# Side-chain replacements in a minibinder for a Chryseobacterium N-acetyltransferase domain

The target was an N-acetyltransferase domain-containing protein from Chryseobacterium.

Target sequence: MNLKLEYKKATKNDVDFLLKLRMKTMNEHYNNANLPTSREATLQRVLYNYDKANIIILNDKPIGLLKIDYSKDKIEILQLQIDPNQQGKGIGKTILSKILEEAVSIQKPAILSVLKVNQAQDLYINLGFKIVDENEHSYIMEFSK

Starting binder sequence: SEEEFEKALEEAKKLMKIAAEEVKESKKSADEIIFIMASLKNAIQNKFKEKGFSSKEYKELIAKLMKKIDEEFQELIEESKEKEEKKKK

Structure prediction before any mutation:
């Protein structure tokens, strides 16, 4: 059962939280893919598309990040990060499932990019995403119905 | 249209120059400079997306602009880091 999941538009005051979150969730994958993990590189990744960033709140506590962009042609899930202490509760699946229900409702595909070394691919495949392209480090995955 | 794209590109280059000059004239930290660069790039990307410039050729030109912004601001970031380190001594 998902409890009270809420979203708050990210502000400058959330940057420190998001730096720590990224270090916990992504820097191991970036190291394994031989991608930069310096403080400056991490900050640049946090600030990428920051106007699309939302803080995921569970029971009044910030637990993650969703960067999402609704364009004319598609829904683009730019980043999804959940604090490791909150993983294993189906939170990521719940968030993605609701986004995919919306995608079906408005008749647009949902697109995401995932590092080839990141095991989150299994979750995306189980939800119905398919690999449609790739670059050096990532797969591009699409859900369309 | 191509005329609309060229106007948007010229405006974006102007914003880049204004932001870079402001950074040069101020005592901003490396983090503040990174924030300004990211805000500039996000604003430019949103403007081009809003106007519907979606062809591969337009996307490649926009990507070249983003790389130019990275290059321009990288030098300013490094200079700011060097000044911060000297002040701590």
């Amino acid at each position: 059962m998902n409890l009270k999941l809420e979203y708050k538009k990210a502000t400058k005051n959330d940057v420190d939280f998001l730096l720590k979150l990224r270090m916990k969730t992504m820097n191991e994958h970036y190291n394994n893919a031989n991608l930069p993990t310096s403080r400056e590189a991490t900050l640049q990744r946090v600030l990428y598309n920051y106007d699309k960033a939302n803080i995921i709140i569970l029971n009044d506590k910030p637990i993650g990040l969703l960067k999402i962009d609704y364009s004319k042609d598609k829904i683009e899930i730019l980043q999804l990060q959940i604090d490791p202490n909150q993983q294993g509760k189906g939170i990521g699946k719940t968030i993605l499932s609701k986004i995919l229900e919306e995608a079906v409702s408005i008749q647009k595909p949902a697109i995401l990019s995932v590092l080839k070394v990141n095991q989150a691919q299994d979750l995306y495949i189980n939800l119905g995403f398919k690999i449609v392209d790739e670059n050096e480090h990532s797969y591009i995955m699409e859900f369309s119905k | 249209s191509e005329e609309e794209f060229e106007k948007a590109l010229e405006e974006a280059k102007k914003l880049m120059k204004i932001a870079a000059e402001e950074v040069k004239e101020s005592k901003k930290s490396a983090d503040e400079i990174i924030f300004i660069m990211a805000s500039l790039k996000n604003a430019i990307q949103n403007k081009f997306k809003e106007k519907g410039f979606s062809s591969k050729e337009y996307k490649e030109l926009i990507a070249k602009l983003m790389k130019k912004i990275d290059e321009e601001f990288q030098e300013l970031i490094e200079e700011s880091k060097e000044k911060e380190e000297k002040k701590k001594k």

All structures and effects on binding described here were computed from modelled complexes, and none was measured.

## Binder helices 2 and 3

Per the model, the S80A replacement probably did not alter affinity for the target. Ser80, in helix 3 of the binder, had no consistent contact with the target, and neither did Ala80. Alanine generally suits a helix better than serine does, but no benefit showed at the interface. The starting design remained the running best.

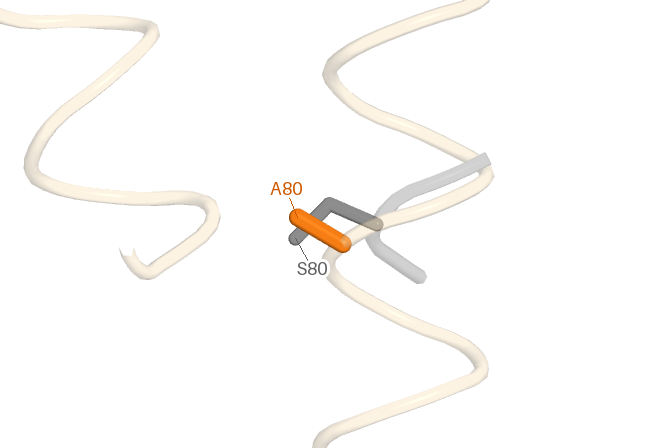
Close-up of S80A, with the old side chain in gray and the new one in orange; target residues, blue in the close-ups, are too distant to be drawn here. Throughout, dashed lines are the polar contacts of just the one model drawn; the description keeps to bonds found in a majority of the models.

With Q45R, the binder may well have bound the target far more avidly. Gln45, in helix 2, had only grazed the target's Tyr48 and Asn49, whereas Arg45 lay against Tyr48. Arginine is long and ends in a flat, positively charged group that pairs well with aromatic rings, which plausibly accounted for the gain.

Other contacts changed with it. The binder's Phe35 picked up the target's Tyr50, its Ile34 lost the target's Gln44, and its Glu78 came close to the like-charged Glu40 of the target. The Q45R mutant became the running best, and the following mutants were built on it.

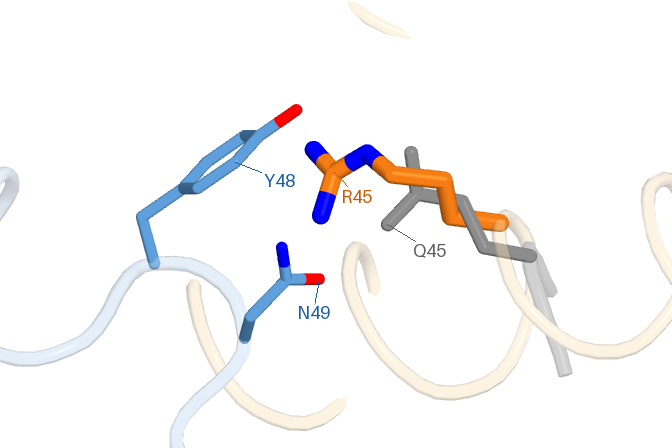
Close-up of Q45R with the target's Tyr48 and Asn49.

In the K81E mutant, the binder's predicted hold on the target was much weaker. Lys81, in helix 3, had rested against the target's Glu40 and formed a salt bridge with it. The replacement reversed that charge, and the binder shifted to a different pose, in which Glu81 made a backbone hydrogen bond with the target's Gln44 and leaned on the target's own Arg45.

The binder's Glu78 no longer sat near Glu40, but neither this relief nor the new contacts made up for the change. The salt bridge had probably helped to anchor helix 3, and Lys81 was retained.

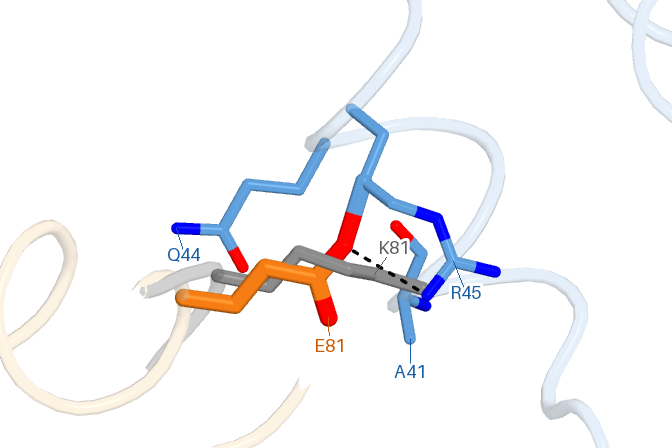
Close-up of K81E with the target's Ala41, Gln44 and Arg45, the old binder laid onto the new pose.

## The middle of helix 2 and the target's Leu47 to Lys52

According to the model, N42L probably lowered affinity for the target sharply. The binder's Asn42 had hydrogen-bonded to the backbone of the target's Leu47 and Asn49 while also resting against Asn49. Leucine is similar in size but has no polar atoms in its side chain, so it could not have satisfied those backbone groups. The mutant could not be placed on the target with confidence and was dropped.

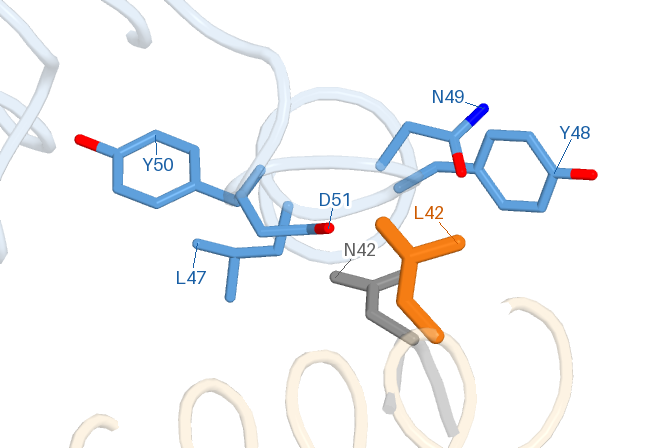
Close-up of N42L laid onto the earlier design's pose, with target residues Leu47 to Asp51.

With N42F, the binder was predicted to bind much less avidly. This mutant also lacked a reliable pose, so no contacts could be assigned to Phe42. An aromatic ring offers more surface for burial than leucine, but it is equally unable to replace the amide's hydrogen bonds, and its bulk may have crowded a close approach to the target's backbone. Asn42 was kept.

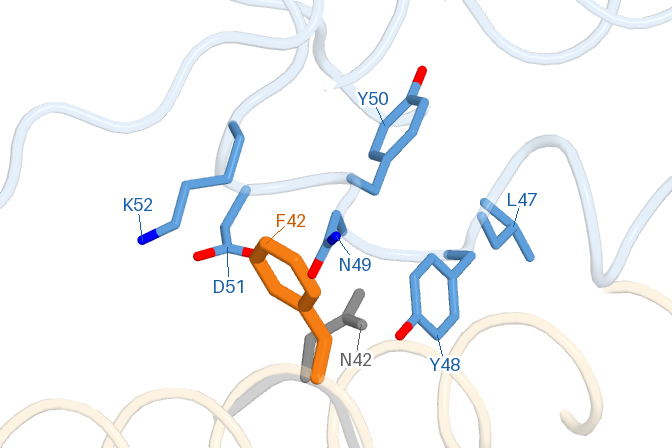
Close-up of N42F laid onto the earlier design's pose, with target residues Leu47 to Lys52.

In the N46Q mutant, the modelled hold on the target was weaker. The binder's Asn46, one helical turn beyond Asn42, had hydrogen-bonded to the target's Asp51 and Lys52. Gln46 kept the bond to Lys52 but lost the one to Asp51. Glutamine carries the same amide on a chain longer by one methylene, so the loss seemed to be a matter of reach and geometry. The replacement was not carried forward.

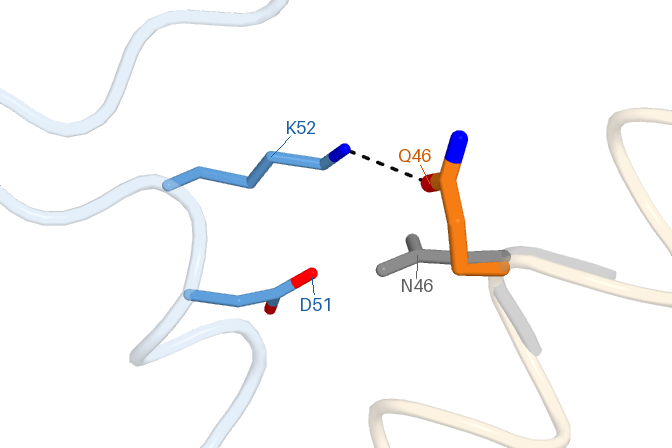
Close-up of N46Q with the target's Asp51 and Lys52.

The model indicated that R45K probably lowered affinity for the target. Like the arginine it replaced, the binder's Lys45 lay against the target's Tyr48, and it even added a hydrogen bond to the target's Asn49. The contacts alone therefore did not explain the decline. One possibility was that the compact amino group of lysine made a poorer partner for the ring than the broad guanidinium group of arginine. Arg45 stayed in the running best.

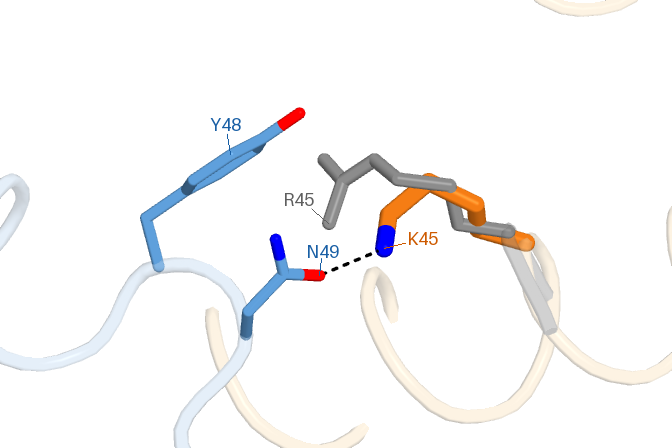
Close-up of R45K with the target's Tyr48 and Asn49.

## Helix 2 along the target's Glu40 to Lys52

With I34Q, the binder was expected to bind the target far less avidly. The binder's Ile34 had nestled against Glu40 and Leu43 in a helix of the target, and with Gln34 the model found no dependable arrangement of the complex. A compact, branched hydrocarbon is well suited to covering a leucine and the nonpolar stem of a glutamate. A flexible, polar glutamine presumably fitted that surface less well and was costlier to bury. Ile34 was retained.

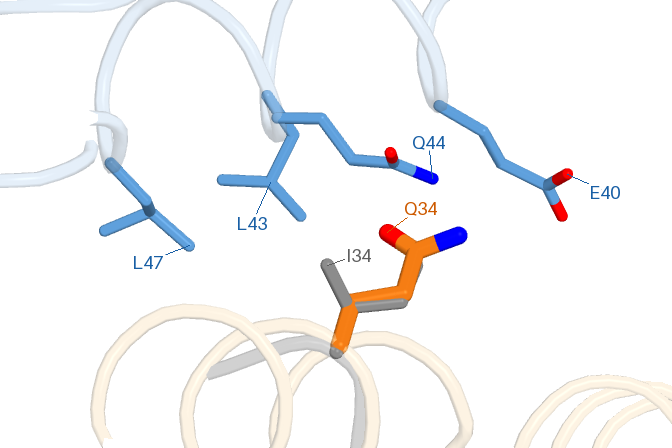
Close-up of I34Q laid onto the earlier design's pose, with the target's Glu40, Leu43, Gln44 and Leu47.

In the M37R mutant, the computed hold on the target was essentially unchanged. In the running best, the binder's Met37 only brushed the target's Gln44, and Arg37 made similarly slight contact with the target's Glu40. No salt bridge formed despite the opposite charges, and the binder's Lys81 ceased to rest against Glu40. Position 37 appeared to lie at the rim of the interface, where quite different side chains could be tolerated. The running best kept Met37.

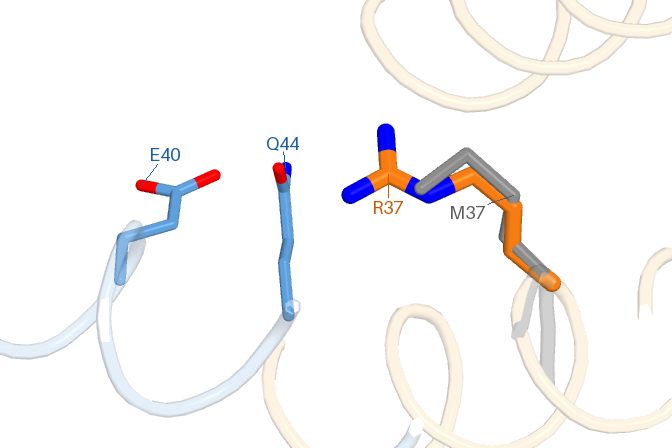
Close-up of M37R with the target's Glu40 and Gln44.

Per the model, R45T probably reduced affinity by a wide margin. The binder's Thr45 lost the arginine's contact with the target's Tyr48 and made only a glancing one with Asn49. The packing of the binder's Phe35 against the target's Tyr50 disappeared too, as did the proximity of the binder's Glu78 to the target's Glu40. Both had arrived with Q45R, which suggested that position 45 influenced how the whole binder was seated. Threonine was probably too short to reach the ring, and it was not adopted.

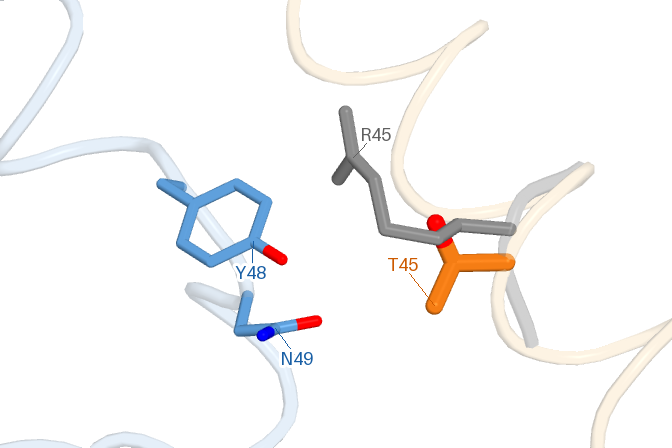
Close-up of R45T with the target's Tyr48 and Asn49.

With R45Y, the binder may well have bound much less avidly. A tyrosine might in principle stack against the target's Tyr48 in place of the arginine, but the model produced no trustworthy pose for this mutant. A large, flat side chain was apparently not enough. Tyrosine lacks both the positive charge and the flexible stem of arginine, and either could have mattered. The running best was unchanged.

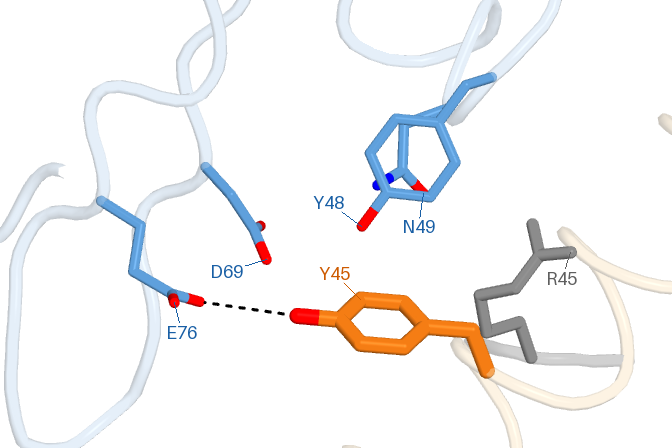
Close-up of R45Y with the target's Tyr48, Asn49, Asp69 and Glu76.

In the N46K mutant, the predicted hold on the target was far weaker. The binder's Lys46 only skimmed the target's Asp51, and the hydrogen bonds that Asn46 had made to Asp51 and Lys52 were gone. The binder's Phe35 also lost the target's Tyr50.

Lysine might have been expected to pair with Asp51, but no salt bridge appeared, and the positive charge of the adjacent Lys52 may have opposed it. Together with N46Q, this suggested that the site preferred a short amide to a longer side chain. Asn46 was kept.

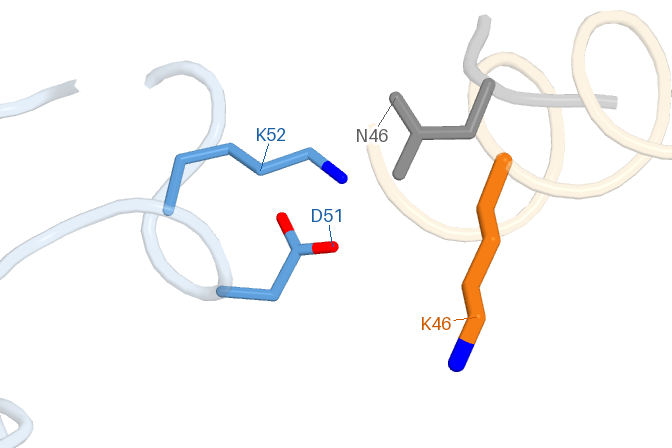
Close-up of N46K with the target's Asp51 and Lys52.

## Charged and polar positions across the binding face

By the model's estimate, D31V probably lowered affinity for the target. Asp31, near the start of the binder's helix 2, had formed a salt bridge with the target's Arg39. Val31 could not do so and made only marginal contact with the target's Leu43. The binder's Glu78 moved away from the like-charged Glu40 of the target, but the mutant still fared worse. The small nonpolar contact seemed a poor exchange for the charge pair, and valine was not carried forward.

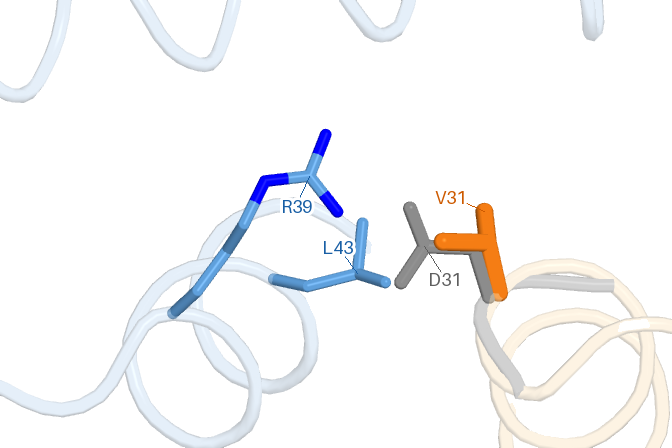
Close-up of D31V with the target's Arg39 and Leu43.

With I34W, the binder was predicted to bind far less avidly. The packing of the binder's Ile34 against the target's Glu40 and Leu43 gave way to a complex that could not be modelled with confidence. Tryptophan is largely hydrophobic, but its rigid double ring was probably too big for the space between the two helices. Considered alongside I34Q, the result pointed to a need for both nonpolar character and moderate size. Ile34 stayed.

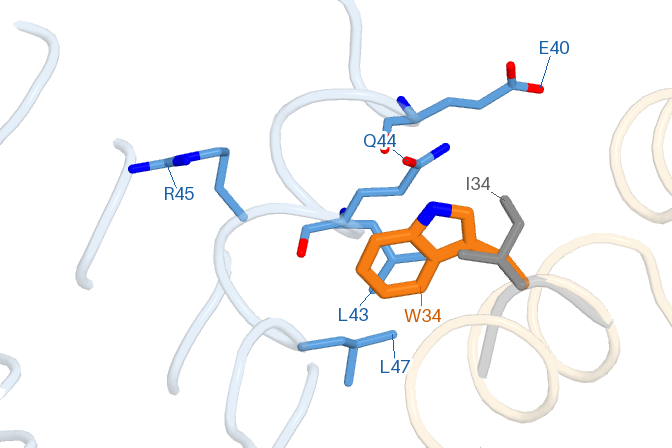
Close-up of I34W laid onto the earlier design's pose, with the target's Glu40, Leu43, Gln44, Arg45 and Leu47.

In the R45E mutant, the binder's computed hold was much weaker. No reliable pose emerged once the arginine that had lain against the target's Tyr48 was gone. Glutamate is shorter and oppositely charged, which makes it a poor partner for the face of an aromatic ring. It may also have been repelled by the target's Asp69 and Glu76 in the same region. Arg45 was retained, having fared better than glutamine, lysine, threonine, tyrosine and glutamate.

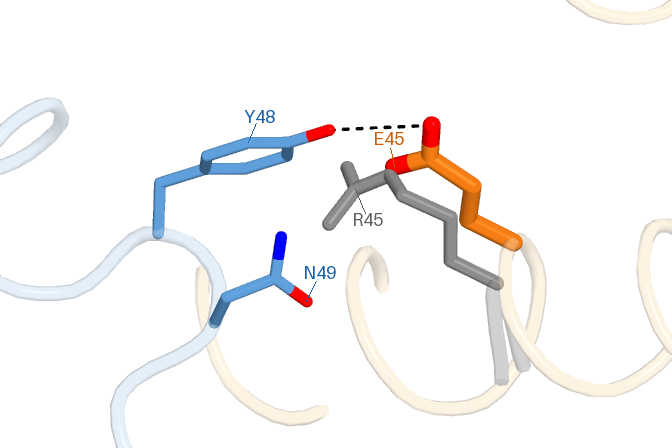
Close-up of R45E with the target's Tyr48 and Asn49.

The model suggested that N42V probably lowered affinity steeply. As with leucine and phenylalanine at this binder position, the placement on the target became uncertain. Valine is small, so excess bulk was an unlikely common cause. All three replacements removed the amide that had bonded to the backbone of the target's Leu47 and Asn49, and that loss was the simplest explanation. The running best kept Asn42.

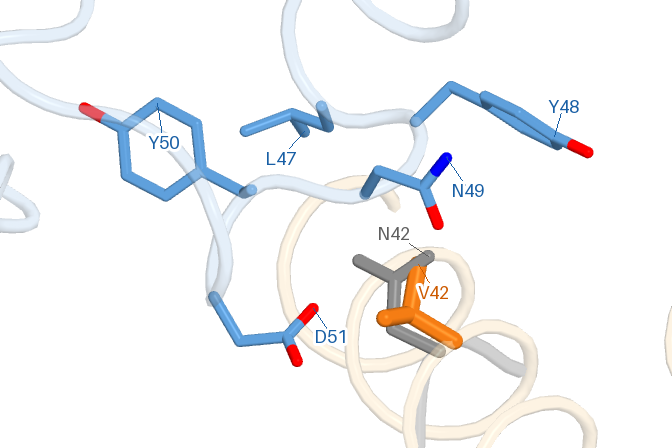
Close-up of N42V laid onto the earlier design's pose, with target residues Leu47 to Asp51.

With D31E, the binder may well have bound the target about as avidly as before. The binder's Glu31 preserved the salt bridge to the target's Arg39 and also settled against Leu43, although that added contact brought no clear benefit. Compared with D31V, this suggested that the negative charge mattered more than the exact length of the side chain. Asp31 remained in the running best.

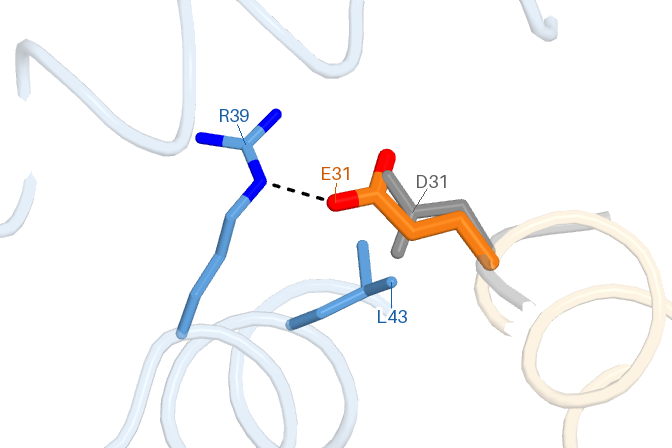
Close-up of D31E with the target's Arg39 and Leu43.

In the D70Q mutant, the binder's predicted hold on the target was stronger. Asp70, in the binder's helix 3, had made no lasting contact with the target, and Gln70 only grazed the target's Gln44. So light a contact did not readily explain the gain. Removing a negative charge from a helix that passed the target's Glu40 may have helped, as may the greater helical propensity of glutamine, but neither effect was isolated. This mutant became the running best.

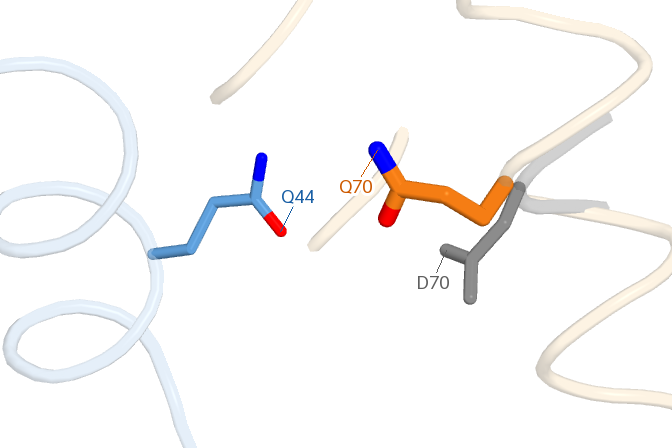
Close-up of D70Q with the target's Gln44.

## The resulting complex

The best design overall carried Q45R and D70Q. Its interface was modelled with confidence, and it was predicted to bind far better than the starting design.

Final binder sequence: SEEEFEKALEEAKKLMKIAAEEVKESKKSADEIIFIMASLKNAIRNKFKEKGFSSKEYKELIAKLMKKIQEEFQELIEESKEKEEKKKK

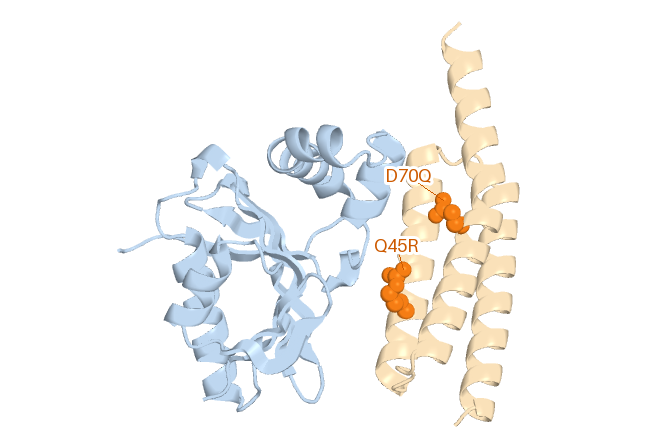
The whole final complex, with the target in pale blue, the binder in pale orange and the side chains that differ from the start as orange spheres.

## What the predictions favored for this target

The predictions favored a binder whose helix 2 presented a compact nonpolar patch alongside well-placed polar groups. The binder's Ile34 covered the target's Glu40 and Leu43, and this position appeared to need a medium-sized hydrophobic side chain. The binder's Phe35 lay against the target's Lys12, Leu47 and Tyr50, and its Ala38 against Leu47, although neither position was varied.

Further along the helix, the predictions favored asparagine at 42 for the backbone of the target's Leu47 and Asn49, arginine at 45 for Tyr48, and asparagine at 46 for Asp51. Complementary charges flanked this core, with an acid at binder position 31 facing the target's Arg39 and lysine at 81 facing Glu40. The binder's Lys49, which was not varied, formed salt bridges with the target's Asp69 and Glu76. At the periphery, glutamine was preferred to aspartate at binder position 70, while the replacements at 37 and 80 made little difference. The binder's Glu78 remained near the like-charged Glu40 of the target, and its replacement was not tested.

The predictions disfavored nonpolar side chains at binder positions 31 and 42, polar or very bulky ones at 34, longer ones at 46, an acid at 81, and every alternative to arginine tried at 45, including lysine.